# Fitting a nanobody to a Burkholderiaceae nucleoside diphosphate kinase regulator

How does a binder grip a surface where greasy patches lie beside charged ones? This site on the nucleoside diphosphate kinase regulator from Burkholderiaceae is built largely from strands, which mix small hydrophobic side chains with arginines and polar groups. Covering it means burying the nonpolar parts without leaving the polar ones short of partners.

The target sequence: MTATKTNTATLYLTELDVTRLERIASRADSAQLEDMLDSLLARATIVAPEEIPTDVVTMNTRLVCNLPGEQAPRNWTLVYPDAADFDAGRLSVLSPVGQALLGARAGQTVSYRLPDGREQQVSVAGIAFQPEASGQYTL

The starting binder, a 116-residue nanobody: EVQLVESGGGLVQAGGSLRLFCAASGFTFRHYAYAWLRQAPGKRREWVALIFIGGNAQYADSVKDRFTISRDNAKNTVSLQMNSLKPEDTAIYFCARFDWDPDLLWGQGTQVTVSS

Backbone model:
Amino acid sequence: MTATKTNTATLYLTELDVTRLERIASRADSAQLEDMLDSLLARATIVAPEEIPTDVVTMNTRLVCNLPGEQAPRNWTLVYPDAADFDAGRLSVLSPVGQALLGARAGQTVSYRLPDGREQQVSVAGIAFQPEASGQYTL
Amino acid sequence: EVQLVESGGGLVQAGGSLRLFCAASGFTFRHYAYAWLRQAPGKRREWVALIFIGGNAQYADSVKDRFTISRDNAKNTVSLQMNSLKPEDTAIYFCARFDWDPDLLWGQGTQVTVSS
């Protein structure tokens, strides 16, 4: 994104999600997760779970995505690594697509790199379930 | 006590229109996204339309431009306006609420029958 095309919307992360991700990064000694967190935290406004906008992809958010060239939408839940289950649509936040989706807003298009080096785009069609919107602040 | 109850189904001639309603109770309606799904005899349940928390919608290609999903947060209802109905639209239509778990909360369904 160029400066003239940069999304100026505030990037929100919840206090709980940040705390949990920092704990996982510390235990796993994961340079990948540490780099992701550093990038997000440089831009983020950290809020209590009760204050997160309902259009933000938070941890444990279920979202519907569209990929270029596909007519059927994808139904994904962004989860912590220990809850990952590819066949059930539970995407680890450590996966390339998961990293791109954390903090994304409904209507946004994000990019990630496939294992073979190709870049892929995904559009967030909408939020199907956000724990915070349902009042489940510690899910 | 958490319930979704569908209504508005019936028999209609091809080319006709029908409006389905889904009444929600036992939870805070505006906090969730909803879907309409359908199941024809001998077929798997398929999604028809989704309406997200923010009110934007998405449709299966087979119903795009003919069906409209909407939500009324004041009345706790989801509706499906079905126009230009075809015999292929004959099915039991289910209202569903999204949750964290991949399973959906379902209503009991309402039958729509489109005669040629």

Residues are numbered sequentially along each chain, not by an antibody scheme. All structures and binding changes here come from a prediction model's assessment of each variant, not from measurement. Each variant is built on, and compared with, the current lead.

## Phenylalanine 52 to isoleucine

Mutating the binder's phenylalanine 52 to isoleucine reduces predicted binding. In the starting design, this CDR2 ring lies across the target's Val64, Ala125, Gly126 and Ile127, and with isoleucine the model cannot place the binder reliably. A glycine in a strand leaves a flat patch, which a ring probably covers better than a branched chain.

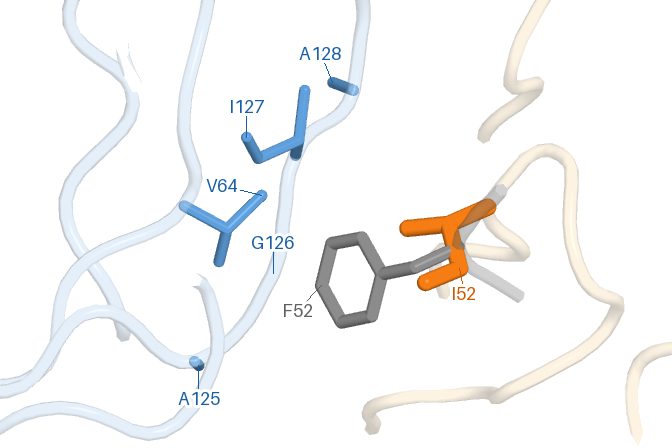
Phenylalanine 52 (gray) to isoleucine (orange), with the target's Val64 and Ala125 through Ala128 in blue. Throughout, dashed lines are the polar contacts of just the one model drawn; the text goes by what most predictions agree on, which may be fewer bonds.

## Aspartate 101 to asparagine

With aspartate 101 changed to asparagine in CDR3, predicted binding is essentially unchanged. Both residues hydrogen-bond to the target's Arg62 through their backbone, which may be why the charge matters little. The starting design remains the lead.

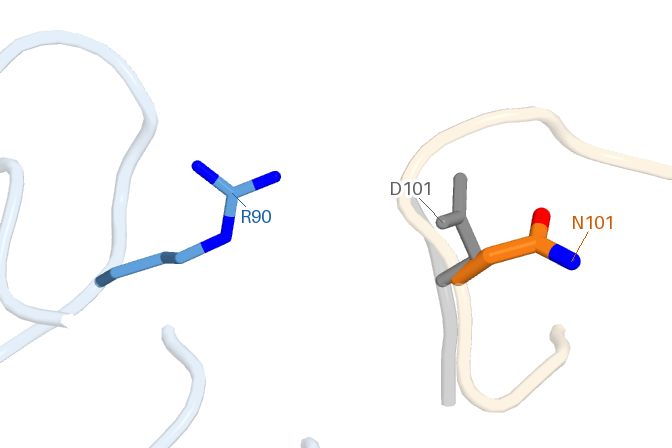
Aspartate 101 to asparagine, shown with the target's Arg90.

## Histidine 31 to asparagine and proline 102 to aspartate

Changing histidine 31 to asparagine together with proline 102 to aspartate gives a variant that outperforms the lead in silico. In CDR1, histidine rested against the target's helical Ala133 and Ser134, whereas asparagine touches Ala133 and hydrogen-bonds to its backbone. In CDR3, proline made a backbone hydrogen bond to the target's Arg62 and leaned on Arg90, but aspartate only grazes them.

Elsewhere, the binder's Ile53 gains side-chain contact and a backbone pairing with the target's Ile127, while framework Trp47 and CDR2 Leu50 lose their contacts. This variant cannot apportion the credit, and both mutations are carried forward.

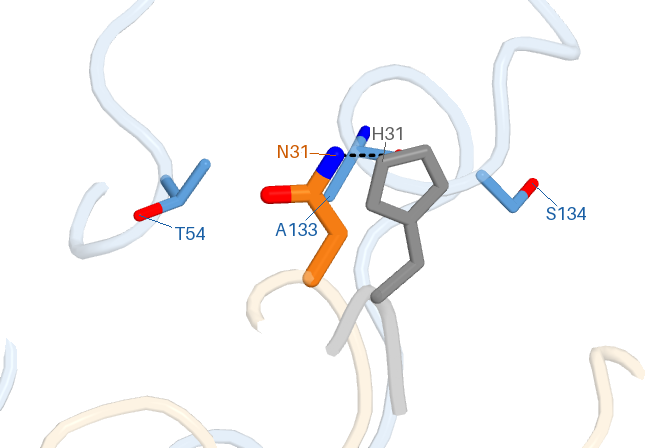
Histidine 31 to asparagine, near the target's Thr54, Ala133 and Ser134.

## Asparagine 56 to leucine and aspartate 103 to glutamate

The pairing of asparagine 56 to leucine with aspartate 103 to glutamate ranks lower. Asn56 in CDR2 hydrogen-bonded to the backbone of the target's Ala125, which leucine's side chain cannot do. Glu103 in CDR3 loses aspartate's faint contact with the target's Arg62. The binder's Asp101 also gives up its bond to that arginine, though Trp100 picks up the target's Thr77. Either mutation could be responsible.

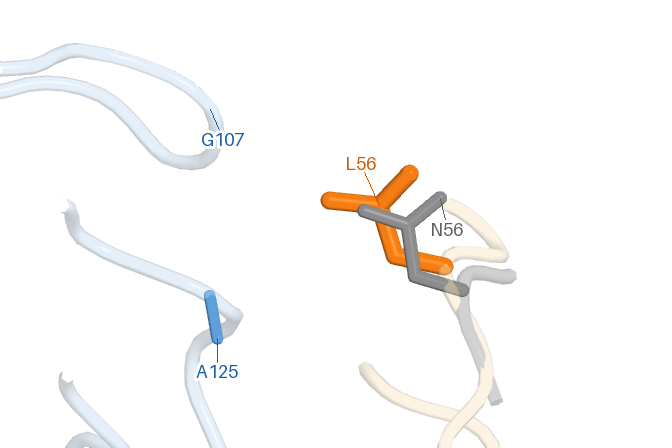
Asparagine 56 to leucine, beside the target's Gly107 and Ala125.

## Phenylalanine 52 to proline

Phenylalanine 52 to proline is disfavored by the calculation. The aromatic cover over the target's Val64 and Ala125 through Ile127 is gone, and no dependable binding mode emerges. Proline has little reach and may also distort CDR2.

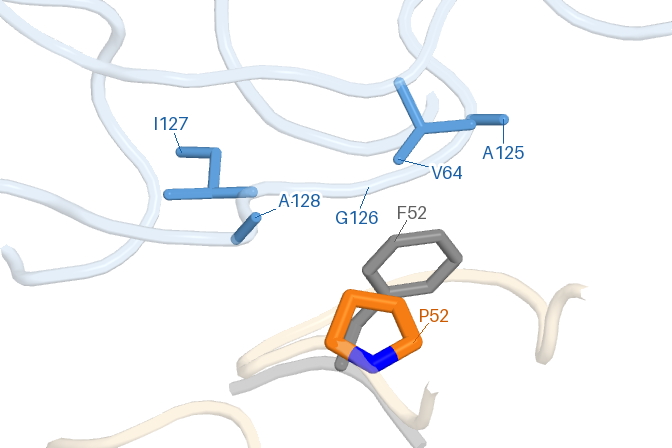
Phenylalanine 52 to proline, facing the target's Val64 and Ala125 through Ala128.

## Asparagine 56 to isoleucine

Asparagine 56 to isoleucine, on its own, is far inferior by the score. The side chain can no longer bond to the backbone of the target's Ala125, and the binder's placement becomes uncertain. Together with the leucine variant, this suggests that the position needs a hydrogen-bonding group more than hydrophobic bulk.

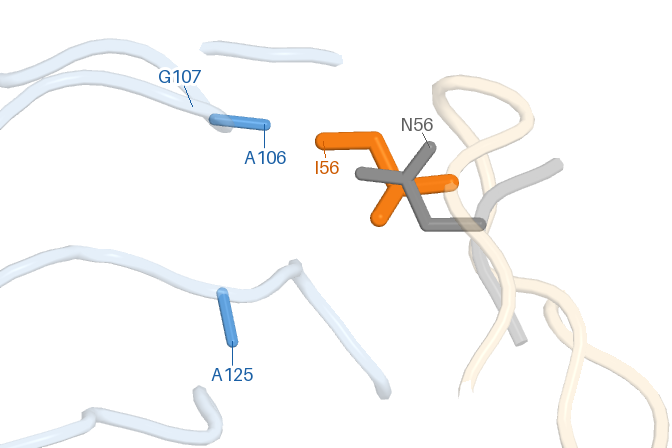
Asparagine 56 to isoleucine, near the target's Ala106, Gly107 and Ala125.

## Asparagine 31 to histidine

Reverting asparagine 31 to histidine sharply reduces predicted binding. The lead's hydrogen bond to the backbone of the target's Ala133 depended on asparagine, and the model now finds no convincing arrangement. This isolates Asn31 as important alongside the binder's Asp102. Histidine was tolerated with the original Pro102, so its effect seems to depend on context.

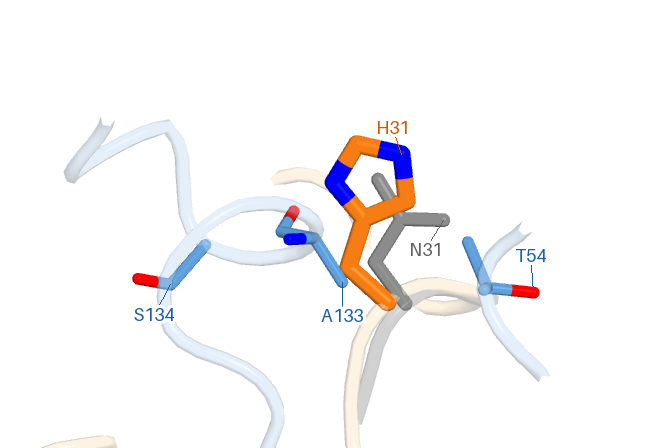
Asparagine 31 to histidine, laid onto the earlier design's pose by the target's Thr54, Ala133 and Ser134.

## Phenylalanine 52 to valine

The phenylalanine 52 to valine variant ranks far lower. It cannot be docked with confidence, plausibly because valine is too short to span the target's Val64 and the strand around Gly126 as the ring does.

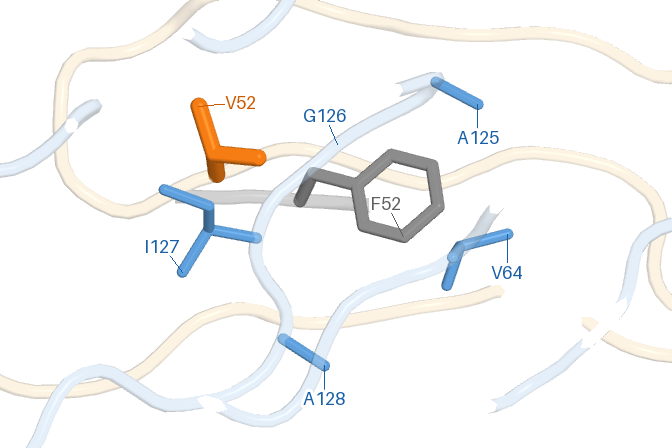
Phenylalanine 52 to valine, opposite the target's Val64 and Ala125 through Ala128.

## Alanine 33 to proline

Replacing alanine 33 with proline makes the design underperform heavily in silico. This CDR1 alanine sits against the target's Ala128, while the proline variant has no trustworthy pose. Proline adds bulk and removes a backbone NH, and either could spoil a close approach to the strand.

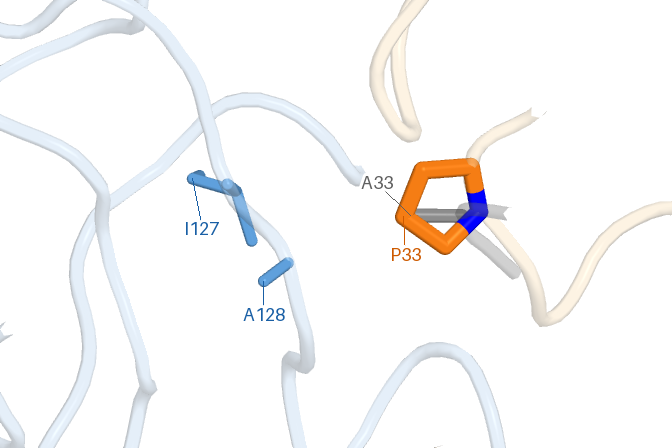
Alanine 33 to proline, next to the target's Ile127 and Ala128.

## Isoleucine 53 to aspartate

The calculation strongly disfavors isoleucine 53 to aspartate. Ile53 in CDR2 both touches the target's Ile127 and pairs with its backbone, but with aspartate the complex is poorly defined. Burying a carboxylate against a hydrophobic side chain likely costs too much in lost hydration.

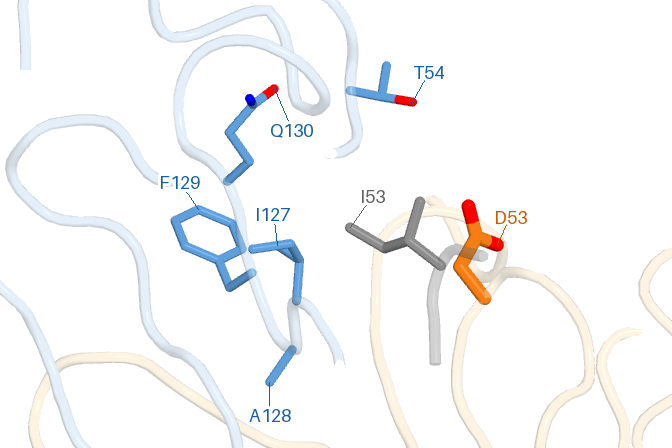
Isoleucine 53 to aspartate, with the target's Thr54 and Ile127 through Gln130.

## Tryptophan 100 to tyrosine

Tryptophan 100 to tyrosine improves predicted binding. Tryptophan at this CDR3 position nestled against the target's Phe129 and Leu139. Tyrosine keeps those contacts and also reaches the target's Asn60, forming a hydrogen bond. A ring tipped with a hydroxyl appears to suit this border between nonpolar and polar surface, and Tyr100 joins the lead.

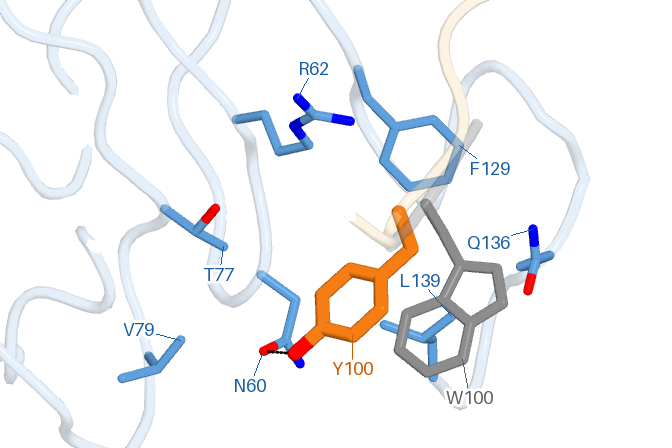
Tryptophan 100 to tyrosine, among target residues including Asn60, Phe129 and Leu139.

## Tyrosine 32 to tryptophan and phenylalanine 52 to serine

Combining tyrosine 32 to tryptophan with phenylalanine 52 to serine drops the design far down the ranking. In the lead, Tyr32 of CDR1 meets the target's Ser134 and Phe52 covers the patch around Gly126. The variant's position on the target is unresolved. Losing the Phe52 ring would fit the earlier results, but the effect of Trp32 cannot be separated out.

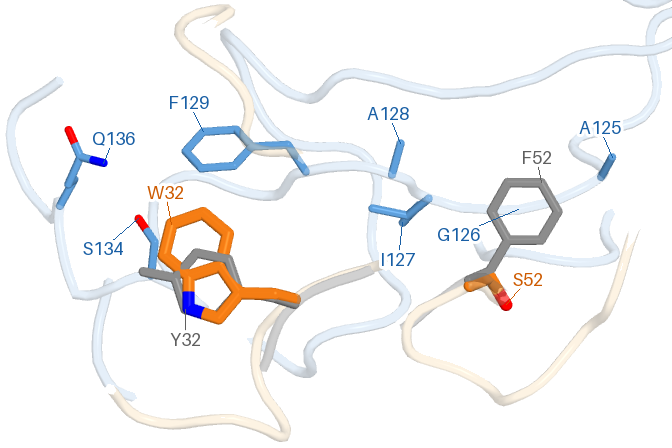
Tyrosine 32 to tryptophan and phenylalanine 52 to serine, laid onto the earlier design's pose by the target's Ala125 through Phe129 and Ser134.

## Alanine 33 to isoleucine

With alanine 33 mutated to isoleucine, predicted binding falls steeply. The snug contact with the target's Ala128 gives way to an uncertain pose. Isoleucine keeps the backbone NH that proline lacked, so crowding is the simplest explanation for both results.

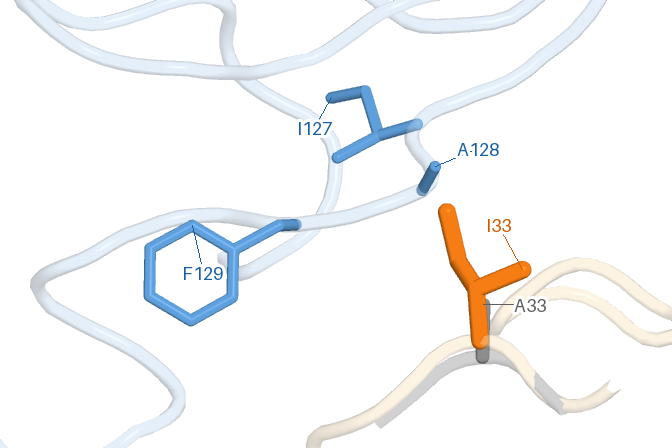
Alanine 33 to isoleucine, laid onto the earlier design's pose by the target's Ile127, Ala128 and Phe129.

## Aspartate 101 to glycine

Aspartate 101 to glycine is far superior by the score. The pose shifts, and this residue's backbone hydrogen bond moves from the target's Arg62 to Thr77. The binder's Tyr100 now lies against the target's Thr77, Val79 and Arg90, while its Asp102 forms backbone hydrogen bonds with the target's Asn75 and Ala88.

CDR1 resettles too. Asn31 trades the target's Ala133 for Phe129 and Ser134, Tyr32 moves from Ser134 to Phe129, and Ala33 gains a backbone pairing with the target's Ala128. Since asparagine at 101 made little difference earlier, glycine's small size and flexibility probably matter more than the lost charge. This variant becomes the lead.

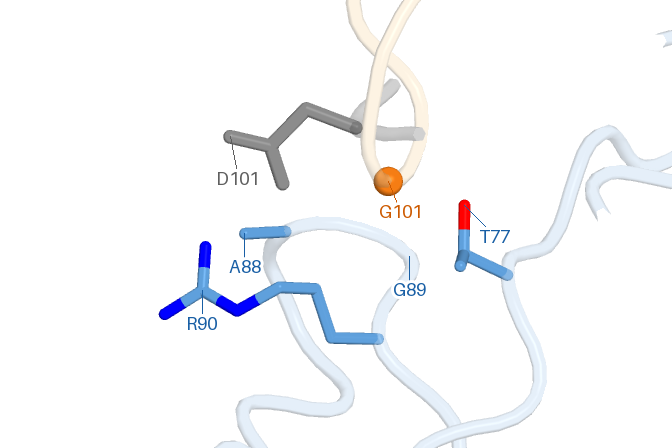
Aspartate 101 to glycine, with the old binder laid onto the new pose by the target's Thr77, Ala88, Gly89 and Arg90.

## Tyrosine 100 to tryptophan and aspartate 102 to asparagine

Tyrosine 100 to tryptophan plus aspartate 102 to asparagine underperforms the current lead by a wide margin in silico. Trp100 sits by the target's Phe129 and Leu139 rather than Thr77, Val79 and Arg90. Asn102 lacks aspartate's backbone bonds to the target's Asn75 and Ala88, and only skims Arg62 and Ala88. The pose shifts, with CDR1 returning to its earlier contacts. The pair seems to undo the arrangement that came with Gly101, though neither mutation can be singled out.

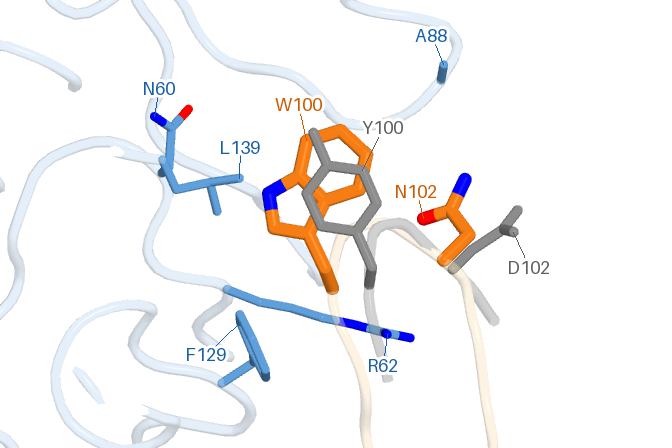
Tyrosine 100 to tryptophan and aspartate 102 to asparagine, with the old binder laid onto the new pose by the target's Asn60, Arg62, Ala88, Phe129 and Leu139.

## What this target asks of a binder

The best design overall carries Asn31, Tyr100, Gly101 and Asp102. It ranks far above the start, with a confidently predicted interface.

Its sequence: EVQLVESGGGLVQAGGSLRLFCAASGFTFRNYAYAWLRQAPGKRREWVALIFIGGNAQYADSVKDRFTISRDNAKNTVSLQMNSLKPEDTAIYFCARFDYGDDLLWGQGTQVTVSS

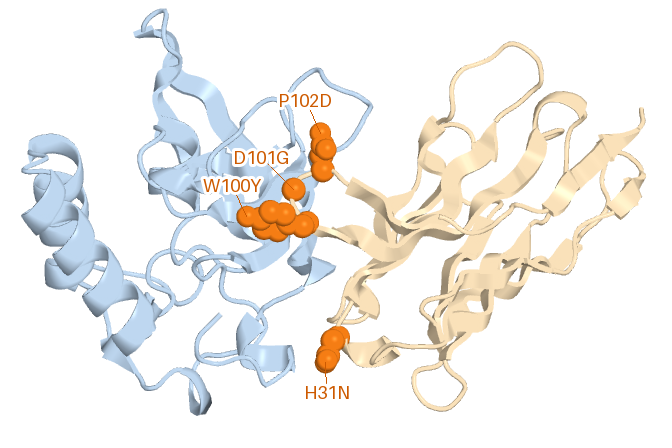
The final complex, with the target in pale blue, the binder in pale orange and side chains that differ from the start as orange spheres.

The predictions favor a close fit along the target's strand from Ala125 to Phe129. On the binder, that means an aromatic ring at 52, a small residue at 33 and a hydrophobic one at 53, the last two also pairing with the target's backbone. Asparagines are preferred on the flanks, at 31 and 56.

In CDR3, the calculation favors tyrosine at 100 and glycine at 101, with Asp102 bonding through its backbone to the target's Asn75 and Ala88. The binder's Asp99 forms a modelled salt bridge with the target's Arg62, although its Arg97 brings a like charge nearby. Neither position was varied.

The changes to avoid, by these predictions, are removing the ring at 52, enlarging 33, putting an acidic side chain at 53, making 56 hydrophobic and restoring histidine at 31 alongside Asp102.